Side-chain choices for a minibinder against a Xenorhabdus DUF6817 protein

One lysine stands out at this site on the DUF6817 domain-containing protein from Xenorhabdus: it meets both acidic and hydrophobic side chains of an 81-residue minibinder. All structures and binding effects described here are computed predictions, not experimental measurements.

Target sequence: MNLLSQIALSYEIDKSKIYGRHHSAHLIQTAGLLRKHGCRKEVIAAGLIHSIYDSNSIYQNNGVPITDRKNIIDITNKEIEELAYYYSLAHVLEDYNHLVSTIFPKRLIGDLADILVCDIIEQIIWCVDEKKIFTYQDAYEHLHKLSPVISYCRESIKVDYYHYLQTSLS

Starting binder: MIDLEKLRNDYYAEGRAKGQKSYPSQLLLAARFFMEGMDQVEELVEEMGGKLTDEQIQQLEDAVWDQVAELFKLIGEAAAQ

Co-folded model of the target and the binder:
């Protein structure tokens, strides 16, 4: 069994729907937001695969094991893979002050901040605005948690963040 | 001129030929296709030596993104079968 077949068996994310859509729909829409805001092509591509290492046992999804990073680099490239890797660490730690000050490489902080914020904004657009599964009050905690990364974002992404943050408090 | 539809189809065929039918594996190839398409646009811009307008460059980049969206549709249709 070749390694790509093993990856396929471990990452069955799109066999079921989450909040009325396949997870891949979230991925392309997150990358679409990054593109809309003028992010670099590597950041947009990282948005397309940003959850590649994430596990989500609630939906019986498993991320690609971190022991397979070399194969993901070979399929994509080093810069795209590195962004997805550090994105996955953010989901494990959820301590954004520590991530920014210690874990994230300084050269990547801006790109990672843009991905993290667009990820949350995309989910608000779908789950709150479109499907009304959650309220803006539910979104506040997710937006507030990201406050340590916001100063590193592109200006237009900051504007969107504060728009949704303000809406979540109304 | 860049034939983005042929490039997209070549990447899709590569995934199918390697037996990579899982949606996540196809997503990784879609990201690679996006990067290749953007690299080819950048090479054309450099080759033209400033003769392309900003509007023409944007049209080329928009065309790459449109083919990424089409590739995701093809992947989703194959997964549904």
């Amino acid at each position: 069994m070749n390694l790509l077949s093993q990856i396929a068996l471990s990452y069955e994310i799109d066999k079921s729907k989450i909040y009325g859509r396949h997870h891949s729909a979230h991925l392309i829409q997150t990358a679409g937001l990054l593109r809309k805001h003028g992010c670099r092509k590597e950041v947009i591509a990282a948005g397309l695969i940003h959850s590649i290492y994430d596990s989500n046992s609630i939906y019986q999804n498993n991320g690609v094991p971190i022991t397979d990073r070399k194969n993901i680099i070979d399929i994509t490239n080093k810069e795209i893979e590195e962004l997805a890797y550090y994105y996955s660490l953010a989901h494990v730690l959820e301590d954004y002050n520590h991530l920014v000050s210690t874990i994230f490489p300084k050269r990547l902080i801006g790109d990672l901040a843009d991905i993290l914020v667009c990820d949350i904004i995309e989910q608000i657009i779908w789950c709150v605005d479109e499907k009304k599964i959650f309220t803006y009050q539910d979104a506040y905690e997710h937006l507030h948690k990201l406050s340590p990364v916001i100063s590193y974002c592109r200006e237009s992404i900051k504007v969107d963040y504060y728009h949704y943050l303000q809406t979540s408090l109304s | 001129m860049i034939d983005l539809e042929k490039l997209r189809n070549d990447y899709y065929a590569e995934g199918r030929a390697k037996g990579q039918k899982s949606y996540p594996s196809q997503l990784l190839l879609a990201a690679r296709f996006f990067m290749e398409g953007m690299d080819q646009v950048e090479e054309l811009v450099e080759e033209m030596g400033g003769k392309l307008t900003d509007e023409q460059i944007q049209q080329l980049e928009d065309a790459v993104w449109d083919q990424v969206a089409e590739l995701f549709k093809l992947i989703g249709e194959a997964a549904a079968q």

That lysine, the target's Lys41, forms salt bridges with Asp39 and Glu42 on binder helix 2. The same helix lies along a hydrophobic stretch of the target, while helix 3 covers the area around target Ile28. Each variant is built on the current lead, the best design so far, and compared with it.

Variant 1. Should aspartate be adopted in place of Phe34, the target is predicted to be held far more weakly. The ring, on helix 2, rests against target Lys41, Ile44 and Ala45. Aspartate reaches only target Leu48, and the binder shifts. A short, charged side chain probably suits this largely hydrophobic patch poorly.

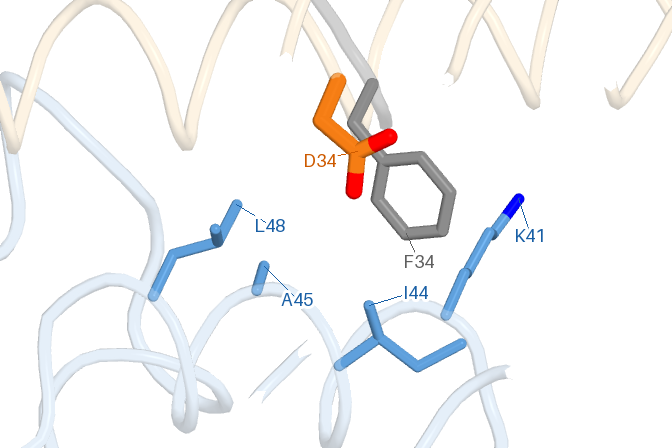
Aspartate (orange) in place of the binder's Phe34 (gray), with target Lys41, Ile44, Ala45 and Leu48 (blue). Throughout, dashed lines are the polar contacts of just the one model drawn; some don't hold up in repeat predictions, and the text doesn't count them.

Variant 2. If the binder is given arginine in place of Tyr23, tyrosine in place of Arg32 and methionine in place of Trp65, it is expected to bind far worse. Tyr23 hydrogen-bonds to target Asp14 and Ser24, Arg32 meets target Ile75, and Trp65 spans target Ile28, Ala31, Gly32, Arg35 and Ile44. The variant cannot be placed reliably, and no single substitution can be blamed.

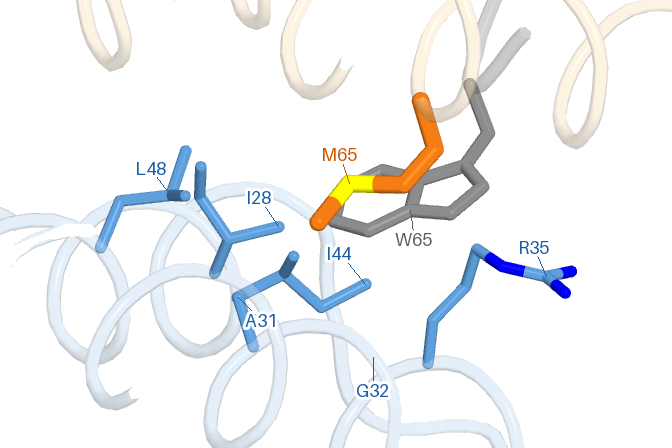
Methionine in place of Trp65, with target Ile28, Ala31, Gly32 and Arg35.

Variant 3. The variant with methionine in place of Gln20, threonine in place of Glu42 and leucine in place of Gln67 is predicted to bind better and becomes the current lead. Loop position 20 trades target Leu4 for a graze of Ile75, position 42 loses its salt bridge, and position 67 makes no lasting contact. Binder Tyr23 and Pro24 gain contact with target Asn62, which may contribute.

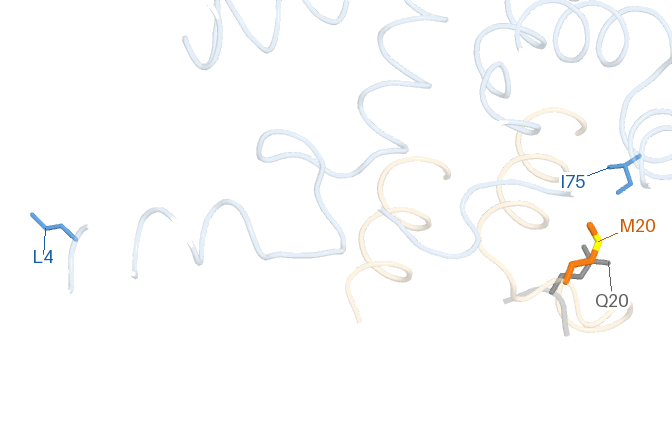
Methionine in place of Gln20, with target Leu4 and Ile75.

Variant 4. With glutamate in place of Pro24, asparagine in place of Trp65 and isoleucine in place of Phe72, predicted binding is greatly reduced. In the lead, Pro24 lies against target Asn62, Gly63 and Val64, and both helix 3 aromatics cover target Ile28 and Leu48. No dependable arrangement emerges for the variant, perhaps because so much hydrophobic surface goes at once.

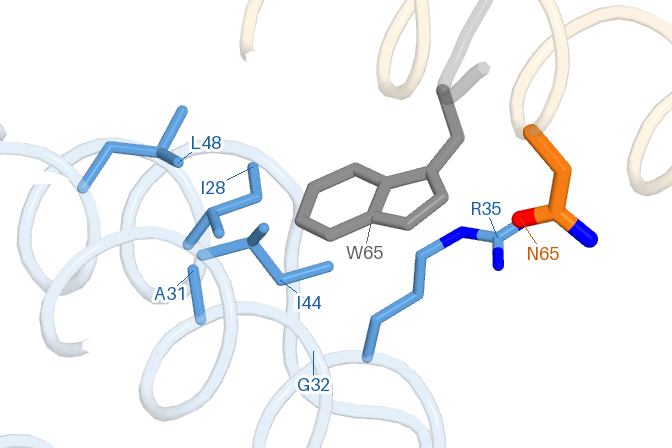
Asparagine in place of Trp65, overlaid on the earlier design's pose, with target Ile28, Arg35 and Leu48.

Variant 5. Should the binder take glycine in place of Leu28, lysine in place of Arg32 and glutamate in place of Ala79, its modelled hold is far weaker. Leu28 nestles among target Ile49, Ile52, Ile72 and Ile75, a cluster glycine has no side chain to fill. That seems the likeliest cause, since Lys32 still meets target Ile75 and position 79 has no stable contact.

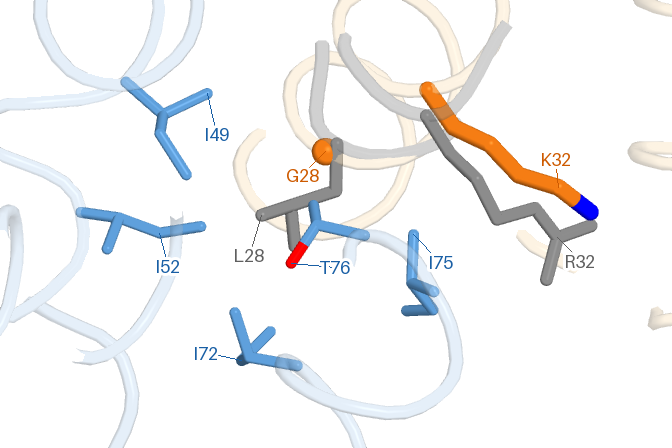
Glycine in place of Leu28 and lysine in place of Arg32, with target Ile49, Ile52, Ile72 and Ile75.

Variant 6. If given lysine in place of Leu27, glutamate in place of Arg32 and leucine in place of Ala80, the binder is predicted to bind far worse. Lys27 hydrogen-bonds to target Ser51 but brings charge against target Leu27, Ile49 and Ile52, plausibly at a cost. Glu32 only brushes the target, and Leu80 meets target Lys17 and His22. The binder shifts, and its Tyr23 loses hydrogen bonds.

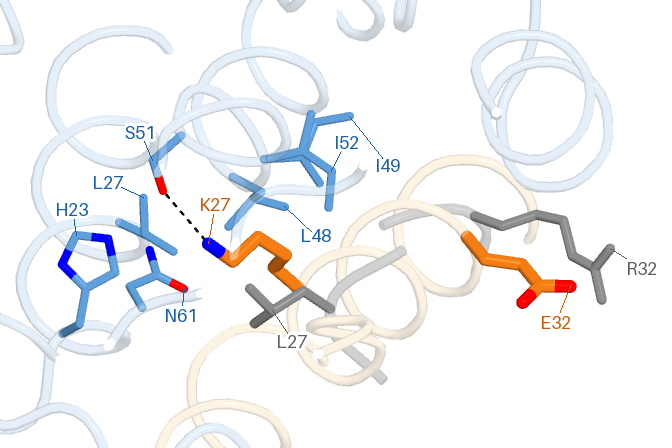
Lysine in place of Leu27 and glutamate in place of Arg32, with target Leu27, Ile49, Ser51 and Ile52.

Variant 7. The variant with glutamate in place of Leu74 is a keeper, with better predicted binding. Neither residue at this helix 3 position holds a target contact. Elsewhere, binder Leu28 gains target Thr76 while Trp65 loses target Ile44, among other small changes that do not clearly explain the gain.

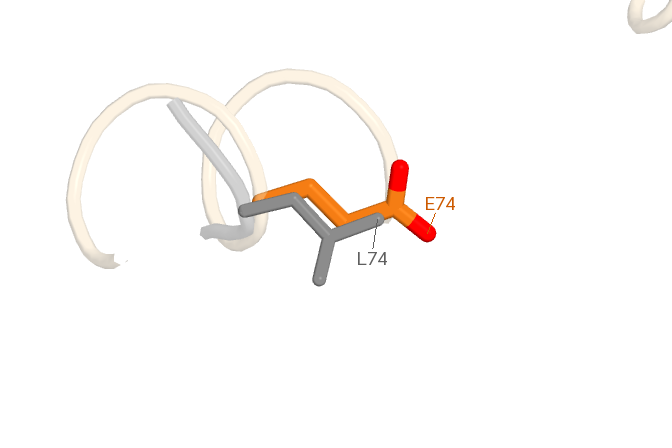
Glutamate in place of Leu74, with no target residue near enough to draw.

Variant 8. With serine in place of Pro24, computed binding is essentially unaltered, and proline stays. Its packing against target Asn62, Gly63 and Val64 gives way to glancing contacts with target Ile52, Gln60 and Val64, suggesting that this packing adds little.

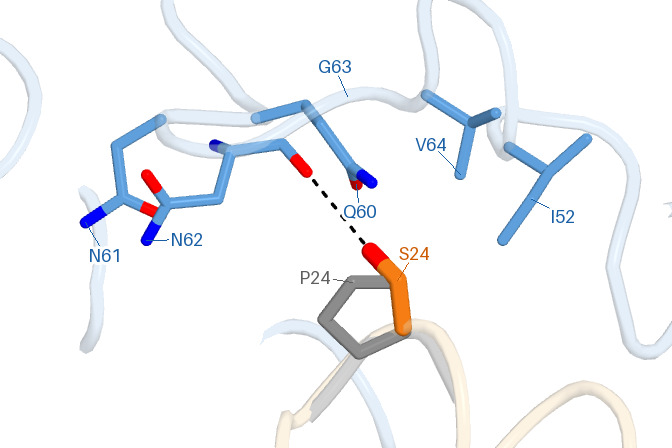
Serine in place of Pro24, with target Asn62, Gly63 and Val64.

Variant 9. Should valine stand in place of Phe72, the predicted grip is far weaker. Valine touches target Ser24 and Ile28, but the ring's contacts with target Leu27 and Leu48 disappear, along with a backbone hydrogen bond to Ser24. Binder Tyr23 also loses contacts. Hydrophobicity without reach appears insufficient here.

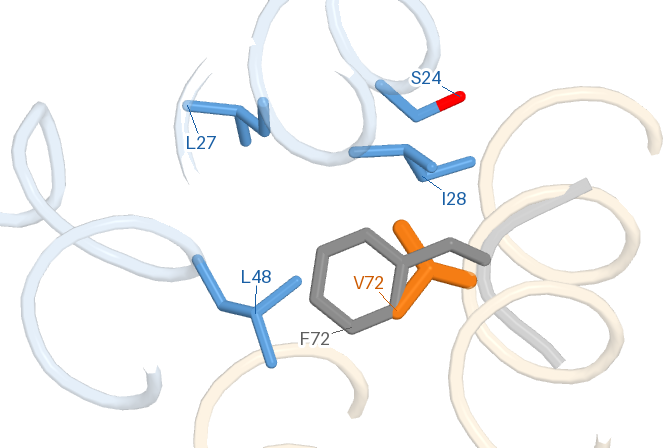
Valine in place of Phe72, with target Ser24, Leu27, Ile28 and Leu48.

Variant 10. If the binder receives leucine in place of Phe34, it is expected to bind far worse. Leucine keeps target Ile44, Ala45 and Leu48 but loses Lys41. A broad ring probably covers the lysine's hydrocarbon stem in a way that leucine cannot.

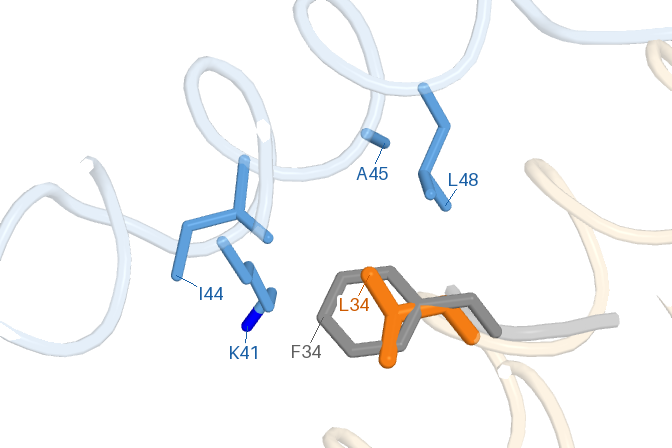
Leucine in place of Phe34, with target Lys41, Ile44, Ala45 and Leu48.

Variant 11. The variant with lysine in place of Glu36, glutamate in place of Thr42 and glutamine in place of Leu60 is computed to bind better and is carried forward. Threonine only grazes target Lys41, whereas glutamate restores the salt bridge. Positions 36 and 60 have no persistent target contact, so the charge pair is a plausible cause, though not tested alone.

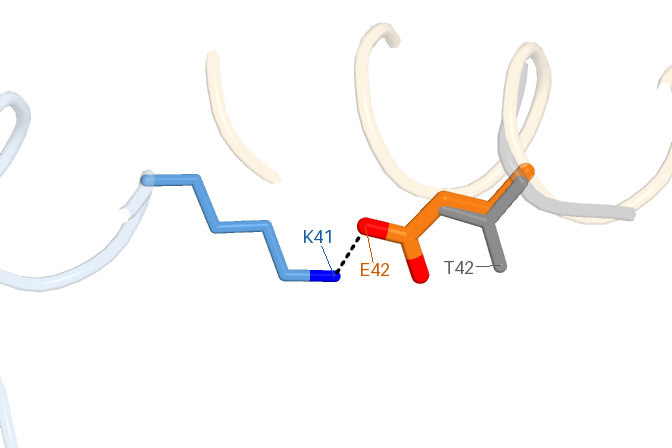
Glutamate in place of Thr42, with target Lys41.

Variant 12. With valine in place of Arg32, predicted binding is about the same, and the lead stands. Valine keeps contact with target Ile75 and Thr76 but gives up the hydrogen bond to the Ile75 backbone, which therefore seems dispensable.

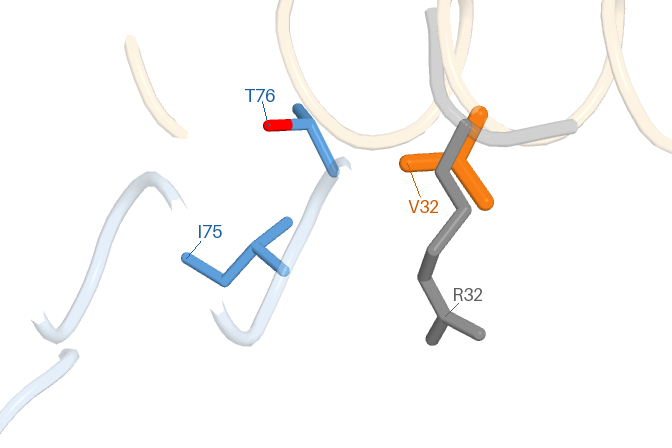
Valine in place of Arg32, with target Ile75 and Thr76.

Variant 13. Should the binder adopt tyrosine in place of Phe34, glutamate in place of Met35 and alanine in place of Val68, the target is expected to be held more weakly. Tyrosine retains the ring's contacts, and alanine loses a light touch on target Leu48. Glu35 hydrogen-bonds to target Asn77 but loses methionine's contact with target Ala45 and sits near the target's Glu42, where like charges may repel.

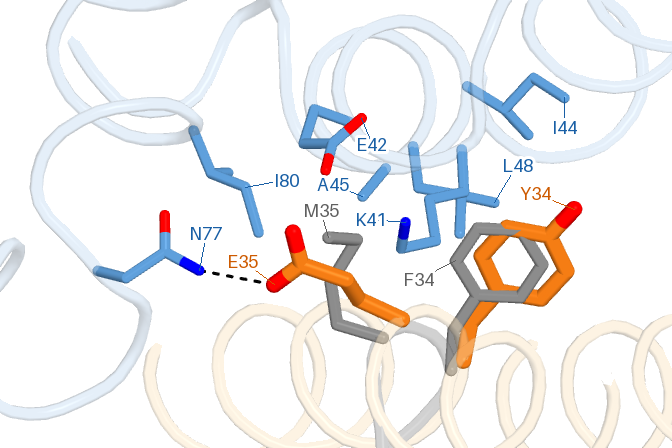
Glutamate in place of Met35 and tyrosine in place of Phe34, with target Lys41, Glu42, Ala45 and Asn77.

Variant 14. If given valine in place of Ala31, isoleucine in place of Met35 and glutamate in place of Met38, the binder is predicted to bind much as before, so none is kept. Valine adds target Ala45 and Thr76, isoleucine retains most of methionine's contacts, and glutamate still lies against target Lys41. Small gains and losses may cancel.

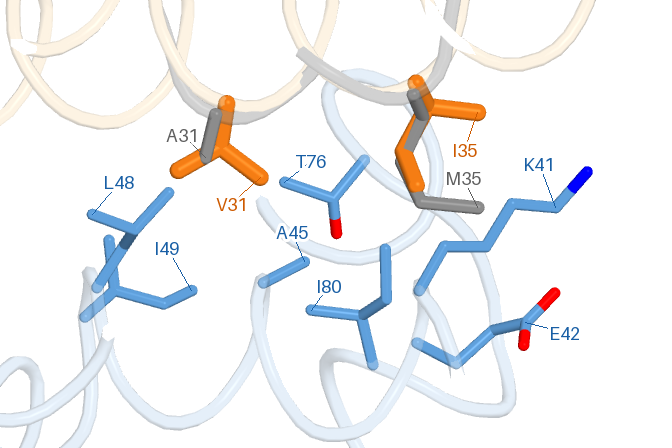
Isoleucine in place of Met35 and valine in place of Ala31, with target Lys41, Ala45, Leu48 and Ile80.

Variant 15. The variant with phenylalanine in place of Tyr23, serine in place of Pro24 and isoleucine in place of Met38 is dropped, with worse predicted binding. Phenylalanine keeps tyrosine's packing but loses its hydrogen bonds to target His23 and the Ser24 backbone. The new serine bonds to the backbone of target Asn62, and isoleucine still meets target Lys41. Since serine alone is neutral, the missing hydroxyl is the main suspect.

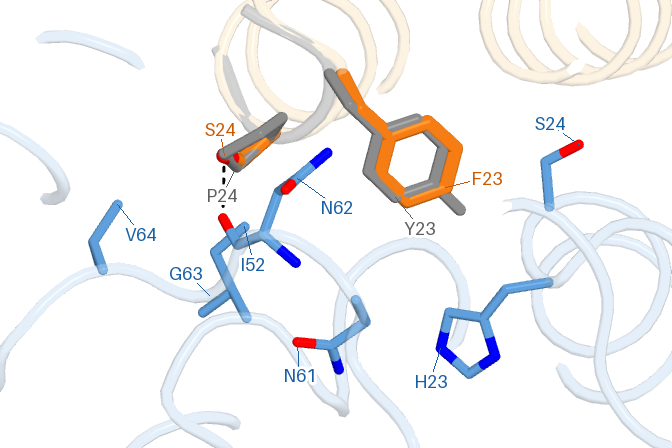
Phenylalanine in place of Tyr23 and serine in place of Pro24, with target His23, Ser24 and Asn62.

Variant 16. With valine in place of both Leu28 and Ala31, and tyrosine in place of Phe34, modelled binding is little altered, and the current lead remains. Val28 loses target Ile49 and Thr76, but Val31 picks up both, possibly compensating. Tyr34 meets the same residues as phenylalanine.

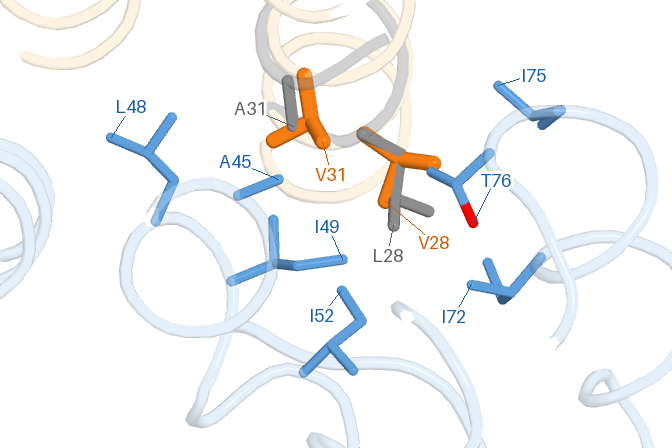
Valine in place of both Leu28 and Ala31, with target Ile49, Ile52, Ile75 and Thr76.

The best design is variant 11, predicted to bind far better than the start. It carries Met20, Lys36, Gln60, Leu67 and Glu74, with the original Glu42 restored.

Final binder: MIDLEKLRNDYYAEGRAKGMKSYPSQLLLAARFFMKGMDQVEELVEEMGGKLTDEQIQQQEDAVWDLVAELFKEIGEAAAQ

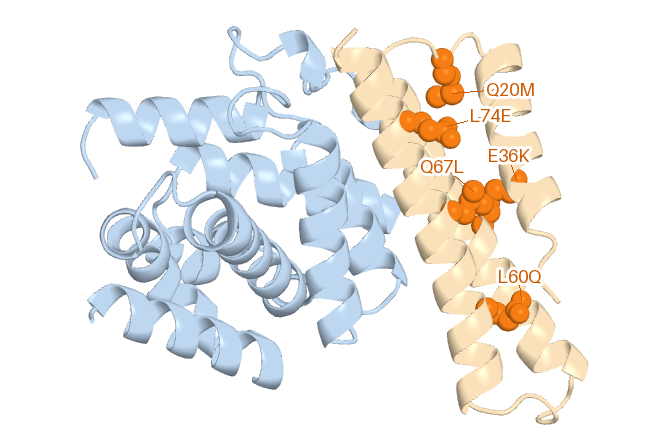
The final complex, with the target pale blue, the binder pale orange and side chains that differ from the start as orange spheres.

The predictions favor aromatic rings at binder positions 34 and 72, the first against target Lys41, Ile44 and Ala45, the second against target Leu27, Ile28 and Leu48. Less directly, combined substitutions support Trp65 over target Gly32, a hydrophobic residue at 28 among the target's isoleucines, a hydrogen-bonding tyrosine at 23, a nonpolar residue at 35, and glutamate at 42 to pair with target Lys41. Binder positions 24 and 32 tolerate serine and valine, respectively. The predictions disfavor shrinking the aromatics, leaving the isoleucine cluster unfilled, pressing charges into hydrophobic patches, and placing an acid beside the target's Glu42.